Engineer: The target is a Streptomyces helix-turn-helix transcriptional regulator, or possibly one domain of it: MPDRTSRWRRRKPDNSQTEPHSPTPDDHEFLQGLHDIRHLLSGEWTWDVLIALHAQPLLFTELRETIRSQDNTTGWPSRKHHHLQDNPLNRTLRRLQQGELITQSRSSVFPYRTTYELTRAARELLSAAAPLVVWTATHADLLDRARQRRKEDASD

The starting design is an 88-residue minibinder: QFSPEQKREVRTIAKEALIEAVIAGDDDEAREILEGLAEFLAALRIGDIDVEELYRIFLKAKEKQGGHFNAEDIAEAALEAIDKILNQ

Here is the predicted structure of the unmutated complex.
Amino acid sequence: MPDRTSRWRRRKPDNSQTEPHSPTPDDHEFLQGLHDIRHLLSGEWTWDVLIALHAQPLLFTELRETIRSQDNTTGWPSRKHHHLQDNPLNRTLRRLQQGELITQSRSSVFPYRTTYELTRAARELLSAAAPLVVWTATHADLLDRARQRRKEDASD
Amino acid sequence: QFSPEQKREVRTIAKEALIEAVIAGDDDEAREILEGLAEFLAALRIGDIDVEELYRIFLKAKEKQGGHFNAEDIAEAALEAIDKILNQ
Repeated sequence: MPDRTSRWRRRKPDNSQTEPHSPTPDDHEFLQGLHDIRHLLSGEWTWDVLIALHAQPLLFTELRETIRSQDNTTGWPSRKHHHLQDNPLNRTLRRLQQGELITQSRSSVFPYRTTYELTRAARELLSAAAPLVVWTATHADLLDRARQRRKEDASD
Repeated sequence: QFSPEQKREVRTIAKEALIEAVIAGDDDEAREILEGLAEFLAALRIGDIDVEELYRIFLKAKEKQGGHFNAEDIAEAALEAIDKILNQ
């Protein structure tokens, strides 16, 4: 069973044969995956858009008003805007479309309304993010202190 | 000729078309949308305005916003200009 003494006989494919192993921080793919997520999900309004589209497909103006109707404060000083403007929204939608996290479809009937919808990959991404959201709830005091320290530094 | 409710609905539909023209990815797509708007206005006997004039109005509305992309403000400015032309 534990055969750390038999290094030469160890053909260690057993632990990885039936399913891919979960990556650990020592794996190259772990750091690369974190960078990929950071780049794929860049932008001030990216999460706001993904969450708003989670419930149903929306028109541009419906999406904008849905996001505007929410409390968009985060407590972080890096959040520069609380009122969504059209240019940032359009840039965010184009970036998400280029990343295949949303699709758009335009009606063939006048006035040719464009509807935005999450892809399956985006819905899977939101599901995969749930453990991270749980982590934030578990570390609420840590986050409160981190936000406060950032505010104090930004005031300098 | 139109009730106040019908006028609001017509204006809403026209504004939606103008918003779609703003968010379109290229000029050809925007022109196709504006051609549909011209047909819509003509079909309702609101007025005759061709696609080239609508496109000029649309470009002026975008310029008036100083290069800022604001789809609703651009559409509203264009609609106001259209109203002026059709009510002269």

Where do they meet?

Analyst: The target offers a loop carrying Phe110, Pro111, Tyr112 and Arg113, strand residues including Arg106 and Thr114, and a helical patch with Phe60, Arg64, Asp86 and Arg94. Every structure and binding outcome here is a computer prediction, not a measurement.

Engineer: Binder Ile13, in helix 1, packs on target Phe110 and Pro111; Gly36, in helix 2, grazes Phe110 and Tyr112. What would you anticipate from I13P+G36Y?

Analyst: A steep predicted decline, with no reliable pose. Proline may disrupt the helix, or tyrosine may crowd the interface.

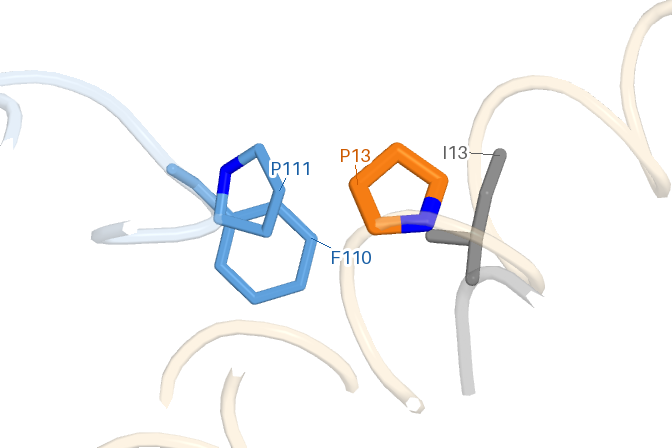
I13P beside target Phe110 and Pro111, with the old side chain gray, the new one orange and target residues blue. Only one of the repeated predictions is pictured each time, with dashes for its possible hydrogen bonds; some don't hold up in repeat predictions, and the text doesn't count them.

Engineer: Binder Glu16 touches target Pro111 and pairs with Arg113, Glu29 pairs with Arg106, and loop residue Phe69 contacts Asp86, Asn87 and Asn90. Does E16Y+E29Q+F69S improve recognition?

Analyst: No, predicted recognition worsens greatly, and placement becomes uncertain. Removing two salt-bridging charges and an aromatic ring together probably costs too much.

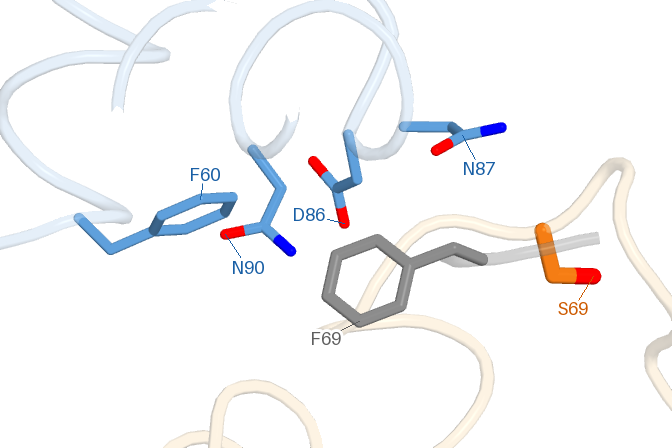
F69S, overlaid on the earlier pose, near target Phe60, Asp86, Asn87 and Asn90.

Engineer: In binder helix 2, Glu29 bridges to target Arg106 and Glu32 skims Tyr112. Is E29D+E32A worse than the template, our best design so far?

Analyst: No, they're predicted to be comparable. Asp29 keeps the bridge and Ala32 the marginal contact, suggesting a shorter acid suffices at 29.

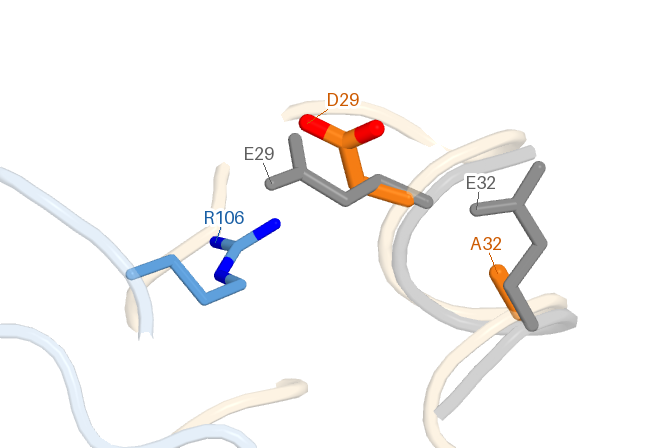
E29D+E32A with target Arg106.

Engineer: Ala71, in binder helix 4, hydrogen-bonds through its backbone to target Asp86. Would the A71V mutant bind less well?

Analyst: No, it's expected to bind better, and becomes the template. Valine keeps that bond and packs against target Phe60 and Asp86, probably filling space alanine leaves empty.

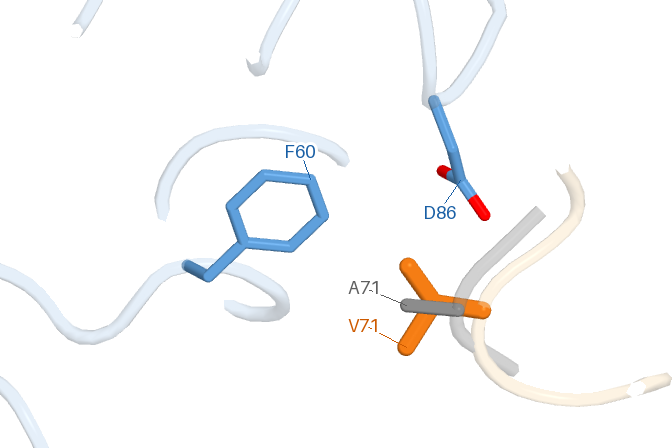
A71V with target Phe60 and Asp86.

Engineer: Binder Ile33, in helix 2, rests on target Arg106 and Tyr112. Any penalty from I33T?

Analyst: None predicted, and no bonus, so the template stays. Threonine still meets Tyr112 and hydrogen-bonds to Arg106, apparently an even trade for the lost packing.

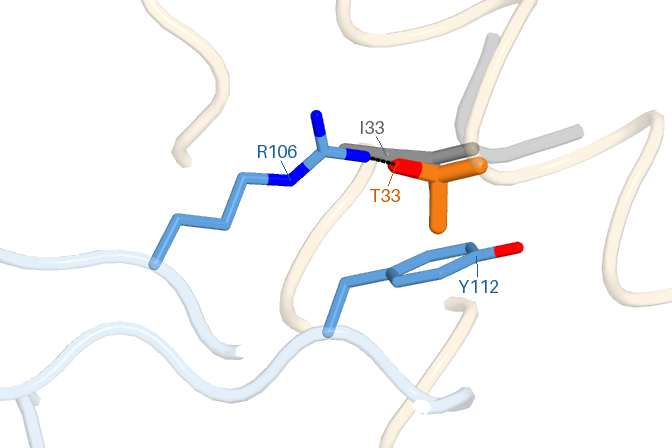
I33T with target Arg106 and Tyr112.

Engineer: Binder Glu20 lies along target Tyr112, Arg113 and Thr114, hydrogen-bonding to the last. Phe69 packs on Asp86 and Asn87, and Glu72 pairs with Arg64. How does E20Q+F69K+E72T rank?

Analyst: Far below the template in predicted binding. Gln20 keeps its contacts, Lys69 trades packing for a backbone bond to target Asn87, and Thr72 hydrogen-bonds to Arg64 and Asp86. Losing two acids and adding lysine may suit this arginine-rich surface poorly.

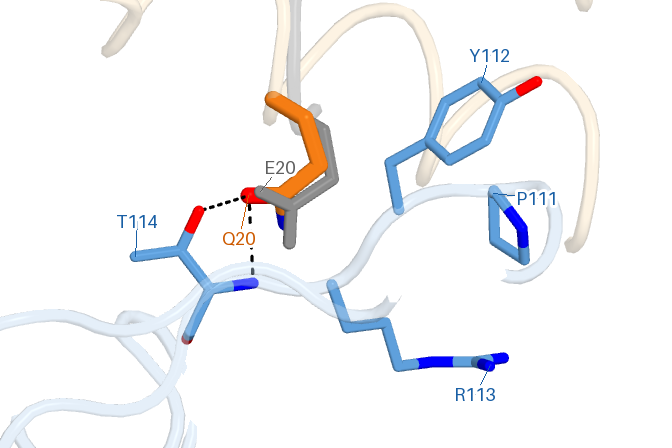
E20Q with target Pro111, Tyr112, Arg113 and Thr114.

Engineer: Binder Ile13 sits on target Phe110 and Pro111, loop residue Ala24 grazes Arg94, and Phe69 meets Asp86 and Asn87. What do you expect from I13V+A24D+F69V?

Analyst: A large predicted decline, without a dependable pose. Shrinking two hydrophobic side chains could loosen the fit, though Asp24 might also contribute.

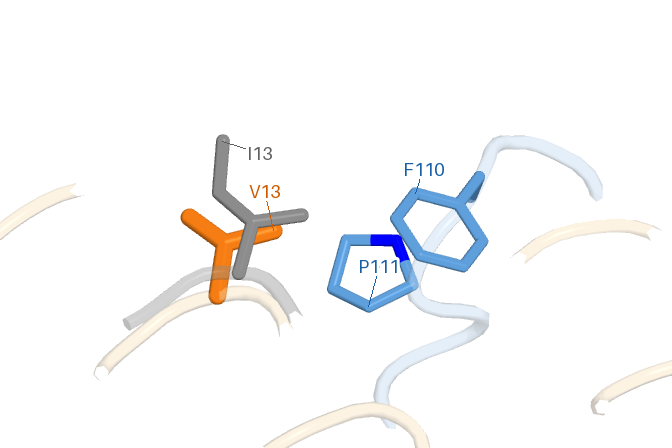
I13V with target Phe110 and Pro111.

Engineer: Binder Gly25, in the loop after helix 1, just brushes target Arg94. Does G25D improve recognition?

Analyst: No, predicted recognition is essentially unaffected. Aspartate gains a hydrogen bond to target Gln104, but an exposed bond may do little better than water. The template keeps glycine.

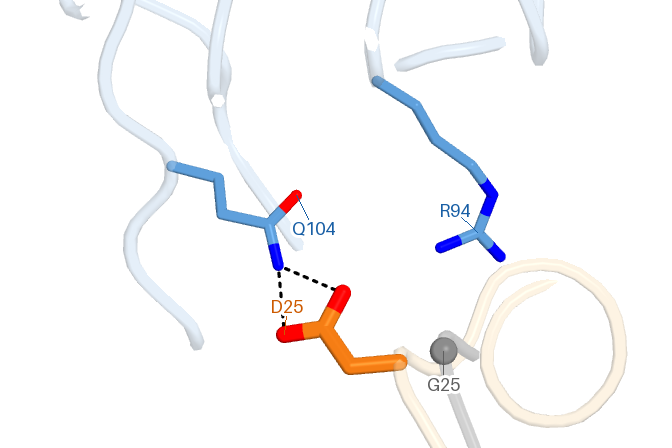
G25D with target Arg94 and Gln104.

Engineer: Binder Ile33 packs on target Arg106 and Tyr112, loop residue Asp50 has no steady partner, and Phe69 contacts Asp86 and Asn87. Is I33T+D50S+F69L worse?

Analyst: No, it's predicted to be better, and all three enter the template. Thr33 hydrogen-bonds to Arg106, Ser50 makes no steady contact, and Leu69 only grazes Asp86. I33T alone is neutral, so these contacts don't explain the gain.

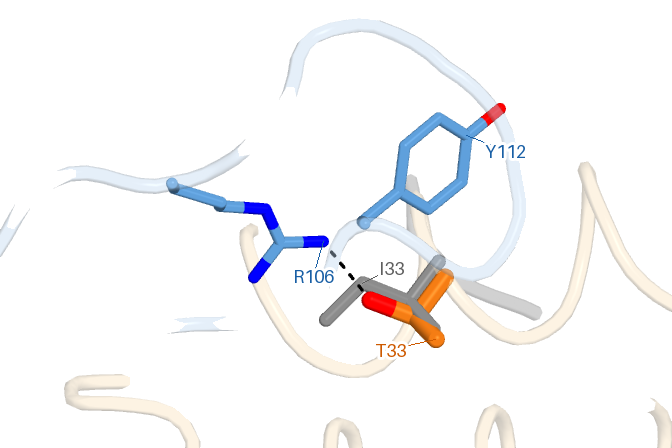
I33T with target Arg106 and Tyr112.

Engineer: Binder Ala17, in helix 1, touches target Phe110; Glu29 bridges to Arg106; Thr33 hydrogen-bonds to Arg106 and meets Tyr112. Would A17P+E29Q+T33I bind less well?

Analyst: Yes, much less well by prediction. Pro17 reaches Phe110 and Pro111, but binder Ile13 loses Pro111. Gln29 scarcely meets Arg106, and Ile33 packs there without hydrogen bonding. A distorted helix and the missing salt bridge are plausible causes.

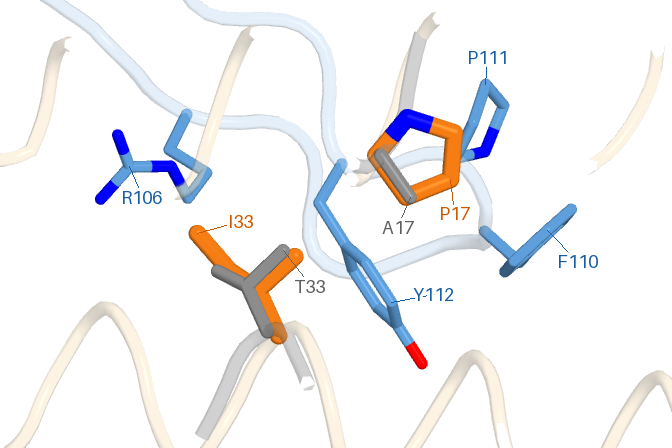
T33I+A17P with target Arg106, Phe110, Pro111 and Tyr112.

Engineer: In binder helix 2, Glu32 skims target Tyr112 and Phe40 packs on Phe110, while Val71 in helix 4 sits against Phe60 and Asp86. Any penalty from E32N+F40Y+V71Q?

Analyst: Yes, a heavy predicted penalty. All three keep their partners, though binder Glu29 stops packing on Arg106. The contacts explain little; perhaps polar glutamine suits Phe60 poorly.

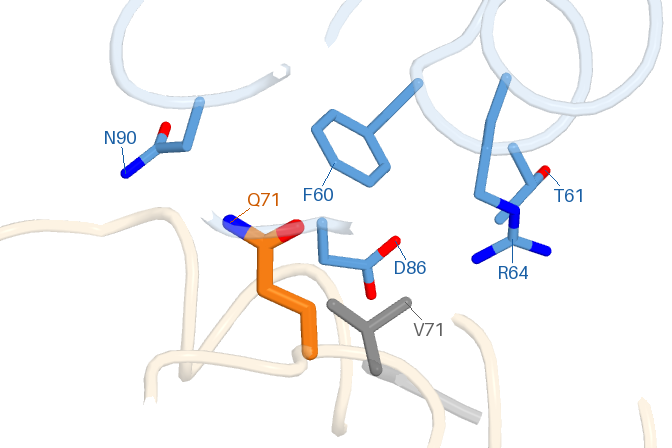
V71Q with target Phe60, Thr61, Arg64, Asp86 and Asn90.

Engineer: How does F40Y alone rank, given that binder Phe40 rests on target Phe110?

Analyst: Level with the template in predicted binding, so it isn't kept. Tyrosine's ring preserves the packing. That points to E32N, V71Q or the combination for the previous loss.

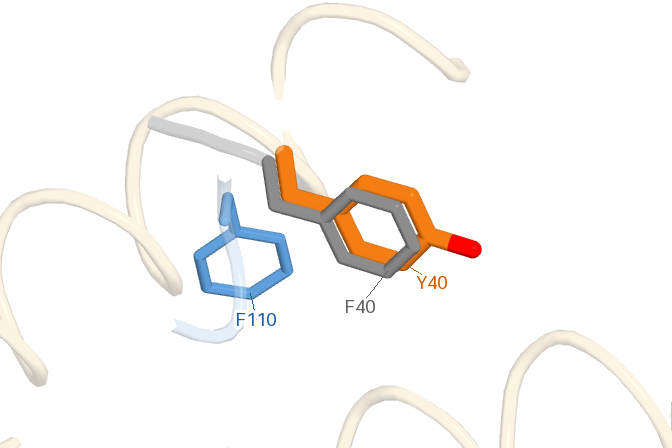
F40Y with target Phe110.

Engineer: Binder Gly25 now has no steady contact, and Glu72 pairs with target Arg64 while lying near the like-charged Asp86. What would you anticipate from G25D+E72D?

Analyst: A predicted improvement, making this the template. Asp25 bridges to target Arg94 and hydrogen-bonds to Gln104, and binder Ala24 gains a backbone bond to Arg94. Asp72 keeps Arg64 without the close approach to Asp86. Added attraction and reduced repulsion may both help, though G25D alone is neutral on an earlier template.

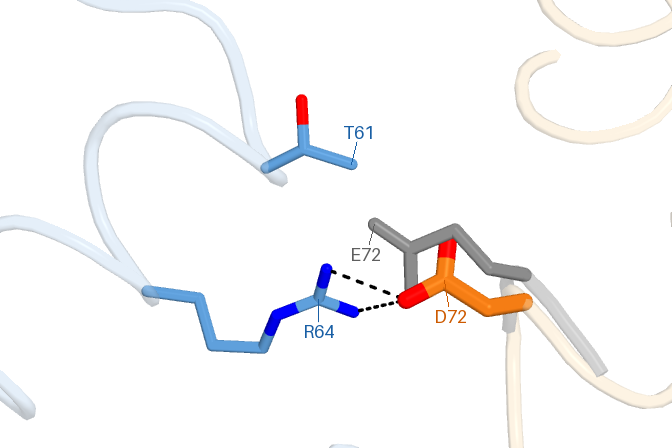
E72D with target Thr61 and Arg64.

Engineer: Leu37 and Phe40, in binder helix 2, both press on target Phe110. Does L37I+F40I improve recognition?

Analyst: No, predicted recognition worsens. Both isoleucines still touch Phe110, but binder Ala24 loses its bond to Arg94. Branching near the backbone, or the missing ring, may shift the fit.

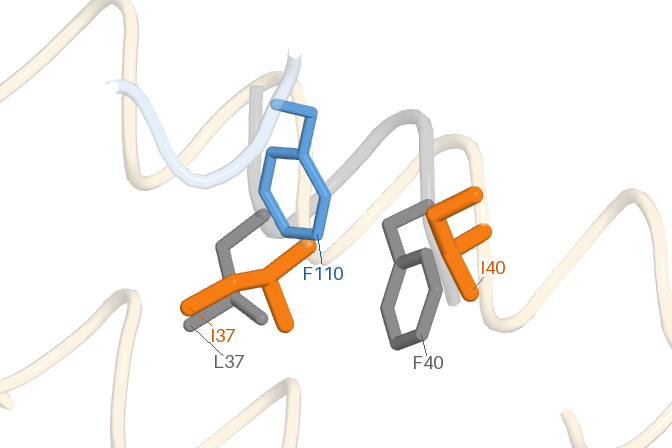
L37I+F40I with target Phe110.

Engineer: Lys7, in binder helix 1, has no steady target contact, and Phe40 packs on target Phe110. Is K7R+F40Y worse?

Analyst: No, the predictions are comparable, and the template stands. Arg7 also lacks a partner and Tyr40 keeps the packing, so the interface seems little changed.

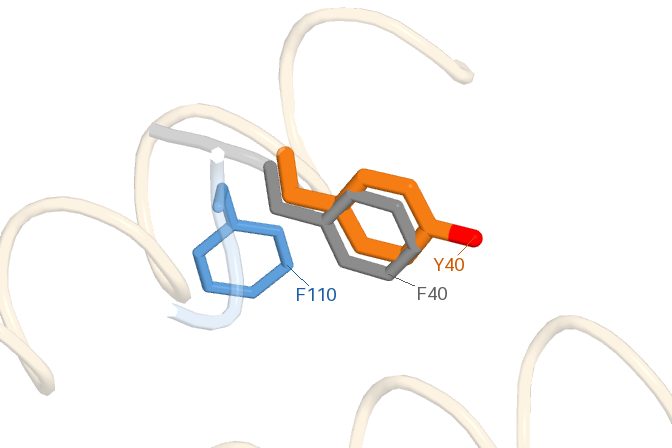
F40Y with target Phe110.

Engineer: Binder Glu16 meets target Pro111 and bridges to Arg113, Ile23 in helix 1 packs on Phe60, and Asp72 pairs with Arg64. Would E16D+I23P+D72Y bind less well?

Analyst: Yes, far less well by prediction, with no trustworthy pose. A shortened acid, a helical proline and a lost charge could each contribute.

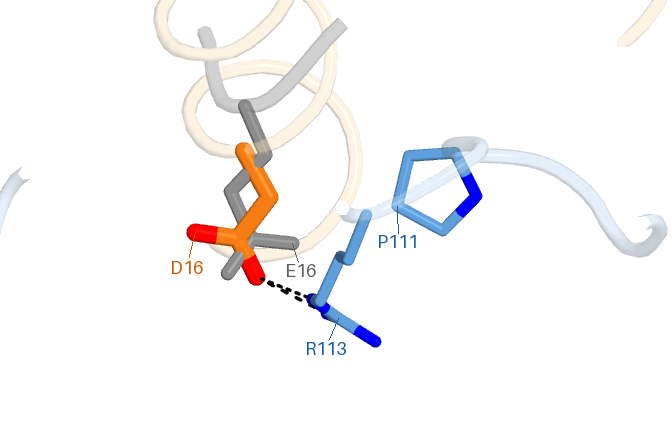
E16D with target Pro111 and Arg113.

Engineer: Which design is best overall?

Analyst: The one carrying G25D+I33T+D50S+F69L+A71V+E72D, with a confidently modelled interface and far better predicted binding than the start: QFSPEQKREVRTIAKEALIEAVIADDDDEARETLEGLAEFLAALRIGDISVEELYRIFLKAKEKQGGHLNVDDIAEAALEAIDKILNQ

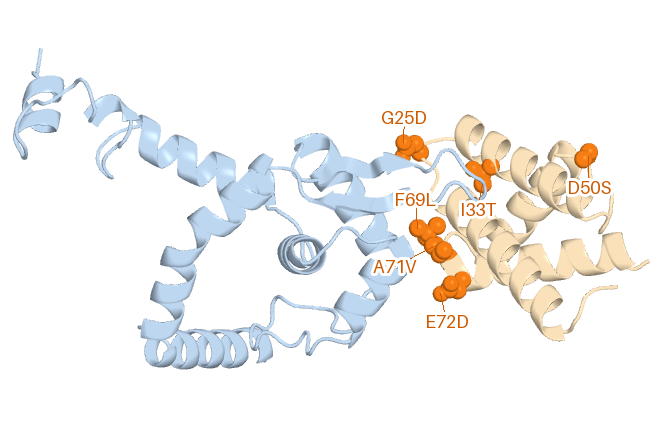
The final complex, with the target pale blue, the binder pale orange and side chains that differ from the start as orange spheres.

Engineer: So what does this target want?

Analyst: The predictions favor hydrophobic packing bordered by acids. Binder Ile13, Ala17, Leu37 and an aromatic ring at 40 surround target Phe110. Ile23 and Val71 meet target Phe60, with A71V the only mutation that helps on its own. In the final model, binder Leu69 packs on target Asp86, Asn87 and Asn90.

Binder Glu16 pairs with target Arg113, Asp25 with Arg94, Glu29 and Glu32 with Arg106, and Asp72 with Arg64, though Glu32 looks dispensable. Binder Glu20 hydrogen-bonds to target Thr114, and position 33 accepts isoleucine or threonine against Tyr112.

The predictions argue against prolines in helix 1, neutralizing the acids at 29 or 72, and paired isoleucines at 37 and 40. Those warnings all come from combined mutations, so no single substitution can take the blame.